# A helical minibinder against a MarR-family regulator

The target was a DNA-binding transcriptional regulator of the MarR family from Pseudomonadota, possibly just one domain of the protein.

Target sequence: MTDQSTCTEDLNDLPEADERLARLVRLAARGFNRSLQMRLATQNVTFGQWIFFRILWQEDGLSQRELSDRAHLTEPTAHSALTKMEELGYIVRRNIEGNRRRQHAFLTERGWQLRGLLEPLAIEANEVAVEGLTKDEQINLKRSLAKMIRNLEQDEKDAVRRGIRVPPTKGMGV

The starting design was a minibinder of 80 residues: SSESERADLGMMLLNAKIFARWAKLDVEDAEDPSPEAKRRLEQLESLAAALQRYVDILGRGGDPDPEAVARARALYKELQ

The site was mostly helical. An arginine-rich stretch of the target, from R23 to Q37, lay at one end, and the helix carrying T77, T83, K84 and E87 lay at the other. Between them was a largely uncharged surface around T46, F47, G48 and L73, bordered by the tail residues M172 to V174. The binder laid its first helix across all three regions.

Both the structures and the effect of every swap were computed, not measured, with outcomes inferred from how a prediction model scored the interface. Each design was made from the best one so far, the parent sequence, and compared with it.

## Helix 1 and the center of the site

The first design, I18L+D29M, ranked far lower than the starting sequence. In the parent, binder I18 rested against target F47 and V174, while D29 formed a salt bridge with target R26 and a backbone hydrogen bond to R23. The variant could not be placed on the target with confidence. Leucine moves the branch point of the side chain and methionine removes the charge that paired with an arginine, so either swap could have been responsible.

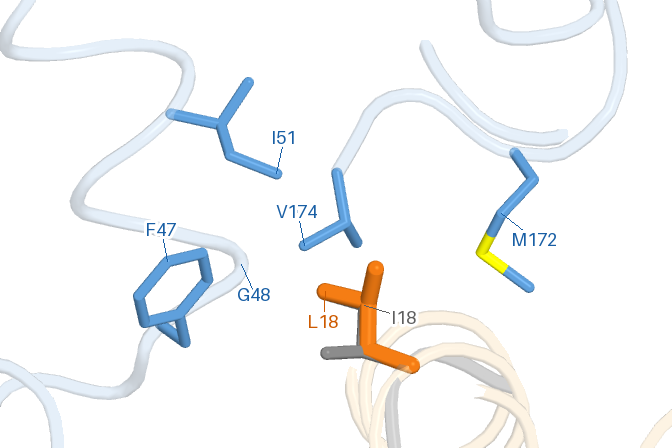
I18L overlaid on the parent's pose near target F47 and V174, with the old side chain in gray, the new one in orange and target residues in blue. These views use one predicted model apiece and draw its polar contacts as dashes; some don't hold up in repeat predictions, and the text doesn't count them.

With E3Q+L14E, predicted binding was much weaker. Binder E3 had only grazed target E87, but L14 had been seated against G48, L73 and T77. No reliable binding mode emerged for the variant. Burying a carboxylate on such a surface costs water contacts and offers no opposite charge in return, which made L14E the likelier cause, though it was not tested alone.

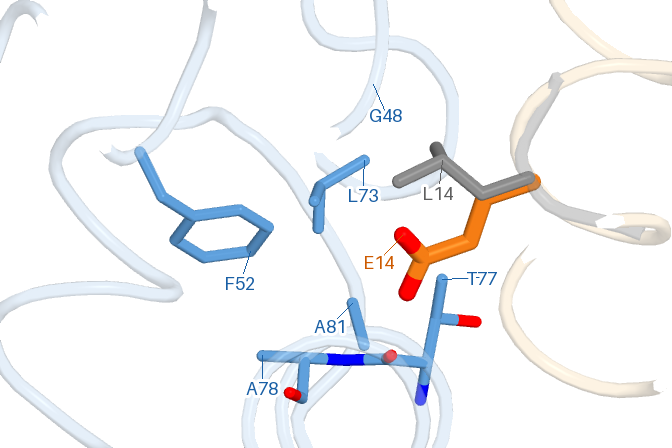
L14E overlaid on the parent's pose, among target G48, F52, L73 and T77.

E3D+L14I was inferior by the score. Binder D3 remained peripheral, brushing target T83 and E87, and I14 kept the contacts with L73 and T77 but lost the one with G48. Isoleucine is as nonpolar as leucine but branches closer to the backbone, so shape may have mattered here as well as hydrophobicity. A contribution from E3D could not be excluded.

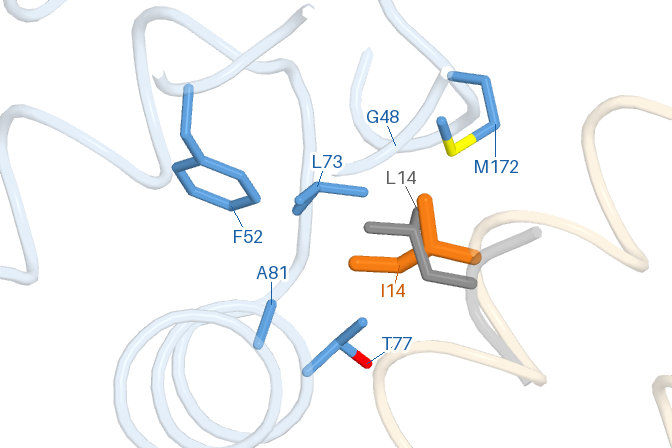
L14I beside target G48, L73 and T77.

Predicted binding was reduced for G10S+R21E. Binder G10 had scarcely met target S80, whereas the serine lay against it and made a hydrogen bond. At binder position 21 the charge was reversed, and a faint contact with target M172 and V174 became an equally faint one with M172 and G173. Binder L25 also picked up contacts with target R23, R26 and L27. These additions did not explain the decline, and they showed that more contacts need not mean a higher rank.

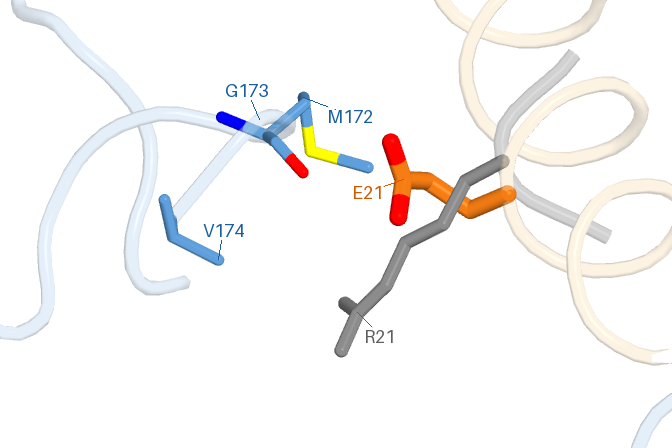
R21E next to target M172, G173 and V174.

## The flanks of the interface and the arginine patch

F19V ranked higher and became the parent sequence. Binder F19 had leaned on target Q37, which the smaller valine hardly reached. Binder R40 also came close to target R34, a pairing of like charges that would not normally help. The contacts therefore gave no clear reason for the gain. Possibly a large aromatic ring was a poor fit beside this polar residue, and trimming it let the helix settle.

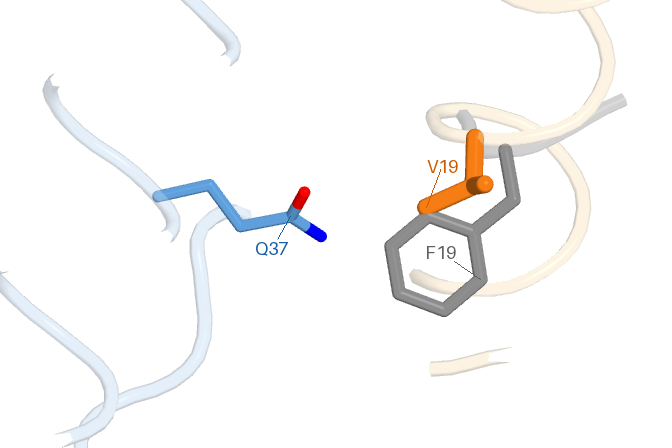
F19V beside target Q37.

L14E+Q80H was expected to be a much weaker binder than the new parent. Binder Q80, at the end of the chain, had been only in glancing contact with target Q37, while L14 again gave up its seat on G48, L73 and T77. The prediction found no convincing placement. Glutamate at position 14 had now accompanied a large drop with two different partner swaps, strengthening the inference that this patch did not tolerate the charge.

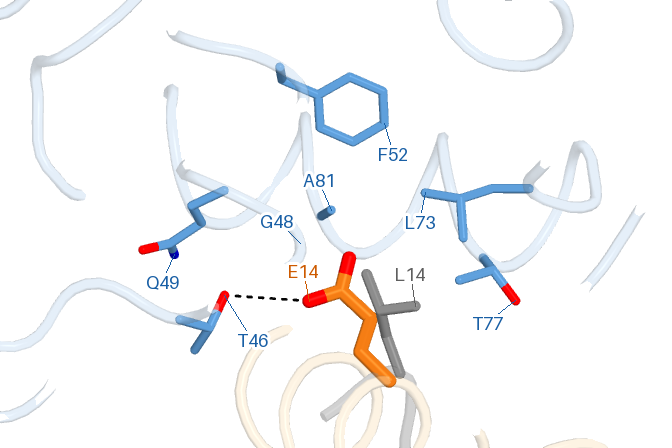
L14E among target G48, Q49, L73 and T77.

D26W alone was far inferior by the score. Binder D26 had both lain against target R30 and formed a salt bridge with it. Tryptophan preserved the touch but not the ionic pair, and binder L25 lost its own contact with R30. An indole can stack against an arginine, but here that seemed a poor substitute for a compact negative charge.

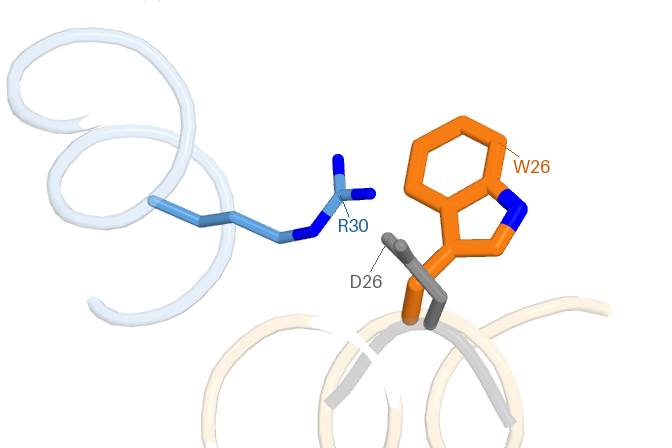
D26W against target R30.

Predicted binding was improved by A16T+L25G, and both swaps were carried forward. Neither alanine nor threonine at binder position 16 touched the target consistently. At position 25, leucine's side-chain contact with target R30 gave way to a backbone hydrogen bond from glycine to the same residue, and binder R21 gained contact with target V174. Glycine usually costs helix stability, but removing the side chain may have let the arginine approach the backbone. The credit could not be divided between the two swaps.

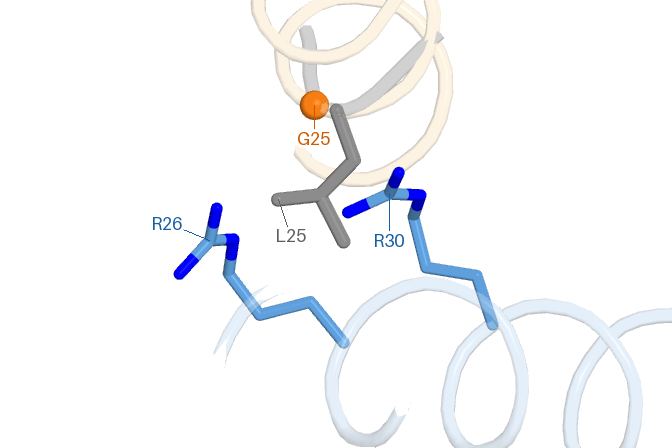
L25G near target R26 and R30.

V19I left predicted binding essentially unchanged, so the parent kept its valine. Isoleucine, like valine, only skimmed target Q37, and the contact between binder R21 and target V174 disappeared. Together with F19V, this suggested that a modest branched side chain was enough at position 19 and that close contact with Q37 was not needed from there.

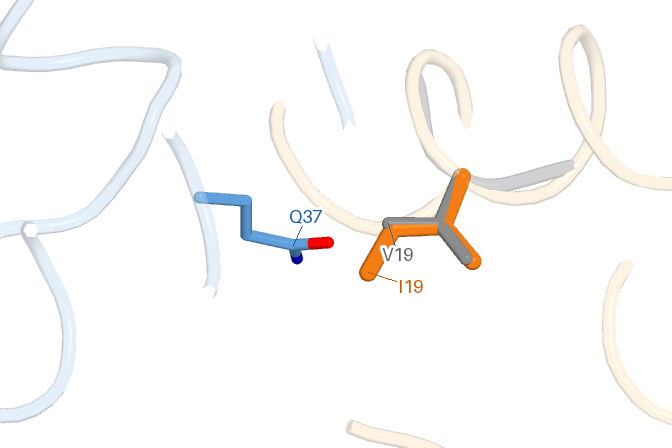
V19I beside target Q37.

## Along the contact face of helix 1

W22I ranked far below the parent sequence. Binder W22 had spread across target R30, N33, R34, Q37 and F47, linking the arginine-rich helix to the central surface. Isoleucine reached only R30. Because this was a single swap, it gave good evidence that the tryptophan mattered, most likely because its broad, flat ring covered an area that a short aliphatic group could not.

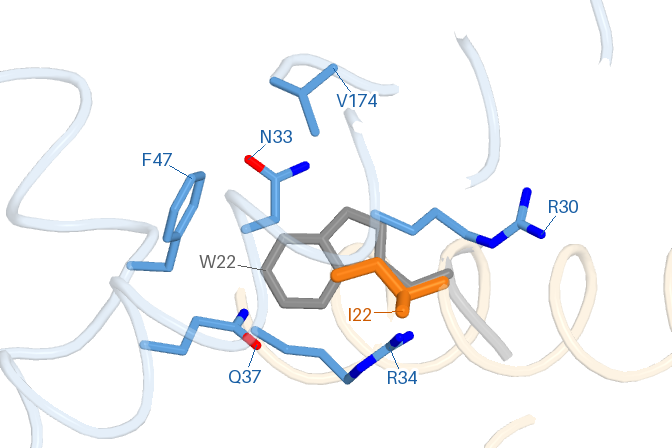
W22I with target R30, N33, R34, Q37 and F47.

L14F+D29E was expected to be a weaker binder. Binder F14 retained leucine's contacts with target G48, L73 and T77 and added F52. Binder E29 kept the salt bridges to target R26 and R30 and the backbone hydrogen bond to R23, and also lay against R26. Elsewhere, binder M11 gained contact with target G48, while binder R21 lost V174. The contacts did not account well for the result. The ring may have been too bulky, or the longer acid less well placed, but neither swap was isolated.

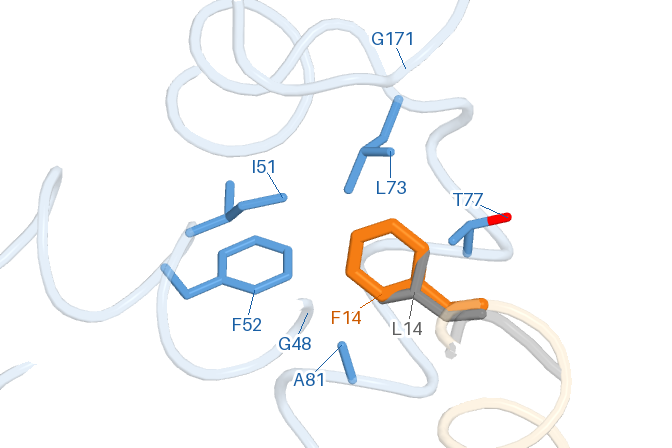
L14F among target G48, F52, L73 and T77.

For A7L, predicted binding was much weaker. The methyl group of binder A7 had nestled against target T83 and K84, and with leucine there the model no longer settled on a dependable complex. The two helices probably approached too closely at this point to admit a larger side chain, even a nonpolar one.

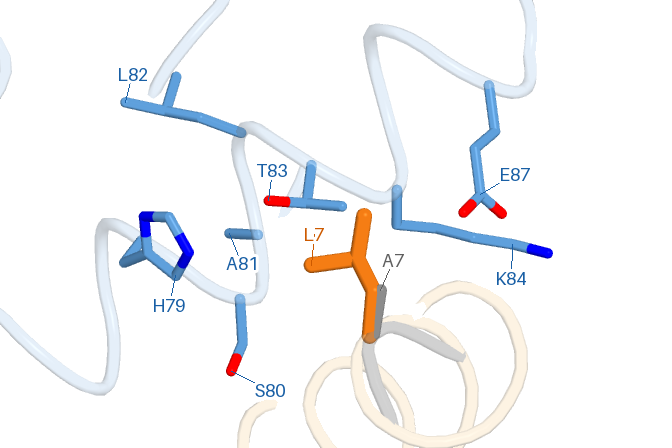
L7 of the A7L design overlaid on the parent's pose, beside target S80, T83, K84 and E87.

G10A was inferior to the parent by the score. The added methyl turned a marginal contact with target S80 into a firm one, but the interface changed farther along. Binder L14 lost target T77, and binder N15 lost its hydrogen bonds to T46 and the G48 backbone, gaining one to the F47 backbone instead. The methyl appeared to act as a wedge that shifted the helix. The earlier design containing G10S had also ranked lower, consistent with little room at this position.

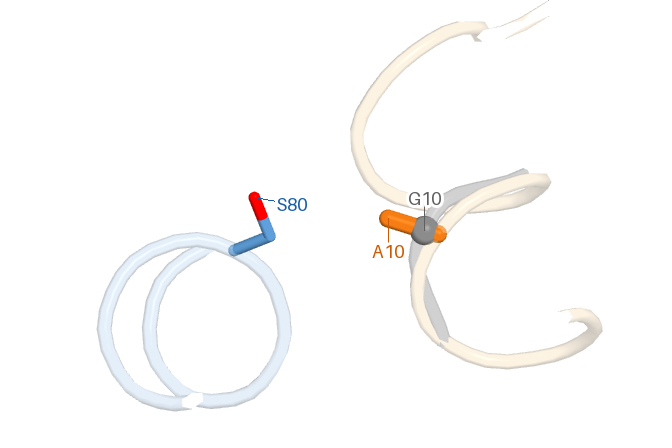
G10A beside target S80.

A7R+D26Y ranked much lower. In the parent, binder A7 fitted against target T83 and K84, and D26 formed salt bridges with both R30 and R34. The variant had no trustworthy docked structure. Arginine brought bulk and positive charge next to a lysine, while tyrosine removed the acid facing two arginines. Each position had already fared badly with a single bulky swap, so either could have sufficed.

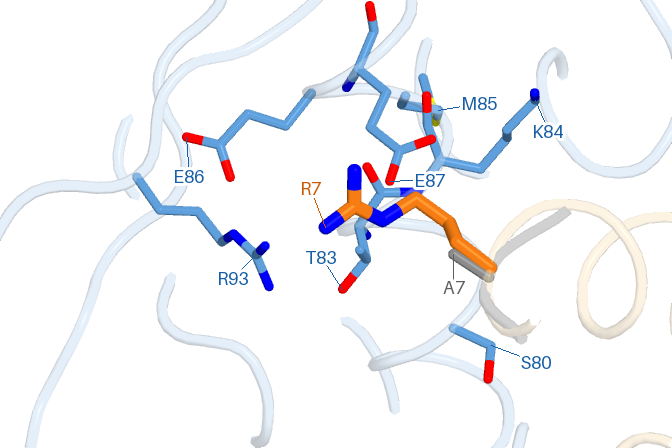
A7R overlaid on the parent's pose, near target T83, K84 and E87.

Predicted binding was sharply reduced with N15M+R21K. Binder N15 had lain against target T46 and hydrogen-bonded to both it and the G48 backbone, while R21 had rested on M172 and V174. Again the binder could not be confidently positioned. Lysine preserves arginine's charge, whereas methionine cannot reproduce the hydrogen bonds of an amide, so N15M was the more plausible cause, although the pairing left this unproven.

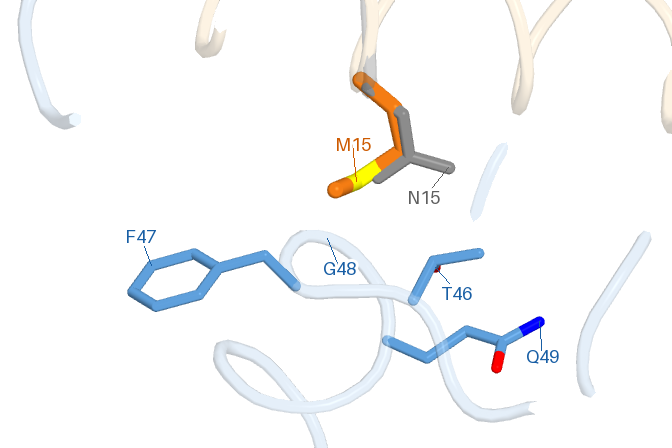
N15M overlaid on the parent's pose, beside target T46, F47, G48 and Q49.

## Helix 2

A37M+R39E was superior by the score and replaced the parent sequence. Both positions lay in the binder's second helix, and neither made a lasting contact with the target before or after. The one reported change was that binder R21 no longer rested on target V174, which did not explain the gain. Methionine might have helped the binder's own packing, or the lower net charge might have suited a basic site, but both ideas were conjecture.

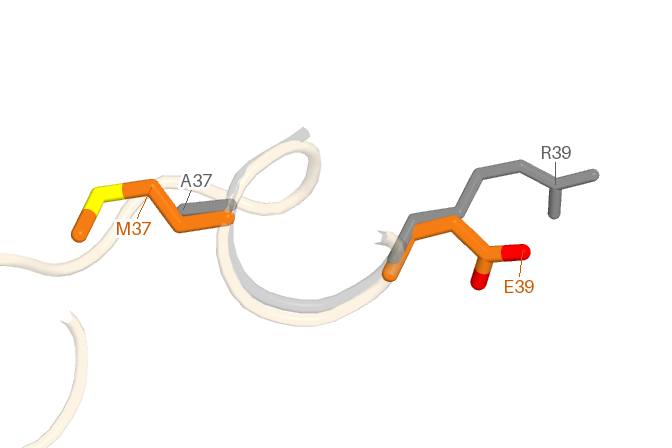
A37M+R39E on the binder, with no target residue near enough to be drawn.

## What the target wanted from a binder

That design was the best overall, carrying A16T+F19V+L25G+A37M+R39E. It ranked far higher than the starting design, and its interface was predicted with confidence.

Final sequence: SSESERADLGMMLLNTKIVARWAKGDVEDAEDPSPEMKERLEQLESLAAALQRYVDILGRGGDPDPEAVARARALYKELQ

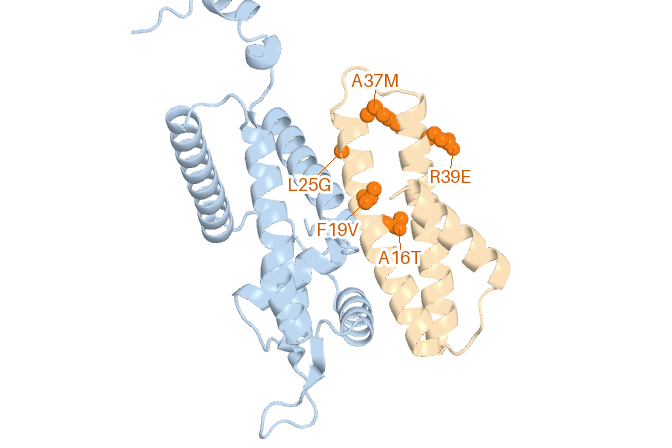
The whole final complex, with the target in pale blue, the binder in pale orange and the side chains that differ from the start as orange spheres.

The predictions favored one helix with chemistry matched to each part of the site. At its beginning, small residues at binder positions 7 and 10 allowed a close approach to target S80, T83 and K84. Binder S4 hydrogen-bonded to target E87, D8 paired with K84, and M11 lay against Q49, A81, K84 and M85, although these three binder positions were never varied.

In the center, the favored binder residues were leucine at 14 against target G48, L73 and T77, asparagine at 15 for hydrogen bonds to T46 and G48, and isoleucine at 18 on F47, each tested only in paired swaps. Tryptophan at 22 bridged to the arginine-rich helix. There, aspartate at 26 paired with target R30 and R34, aspartate at 29 paired with R26 and R30, and glycine at 25 offered its backbone to R30.

The changes to avoid, by these predictions, were added bulk at binder positions 7 or 10, a charge at 14, a small replacement for W22, and loss of the acid at 26, with weaker evidence against removing the amide at 15 or the acid at 29. Position 19 did better with a compact branched side chain than with phenylalanine. The gains came from smaller side chains and swaps away from the target, with the main contact residues left intact.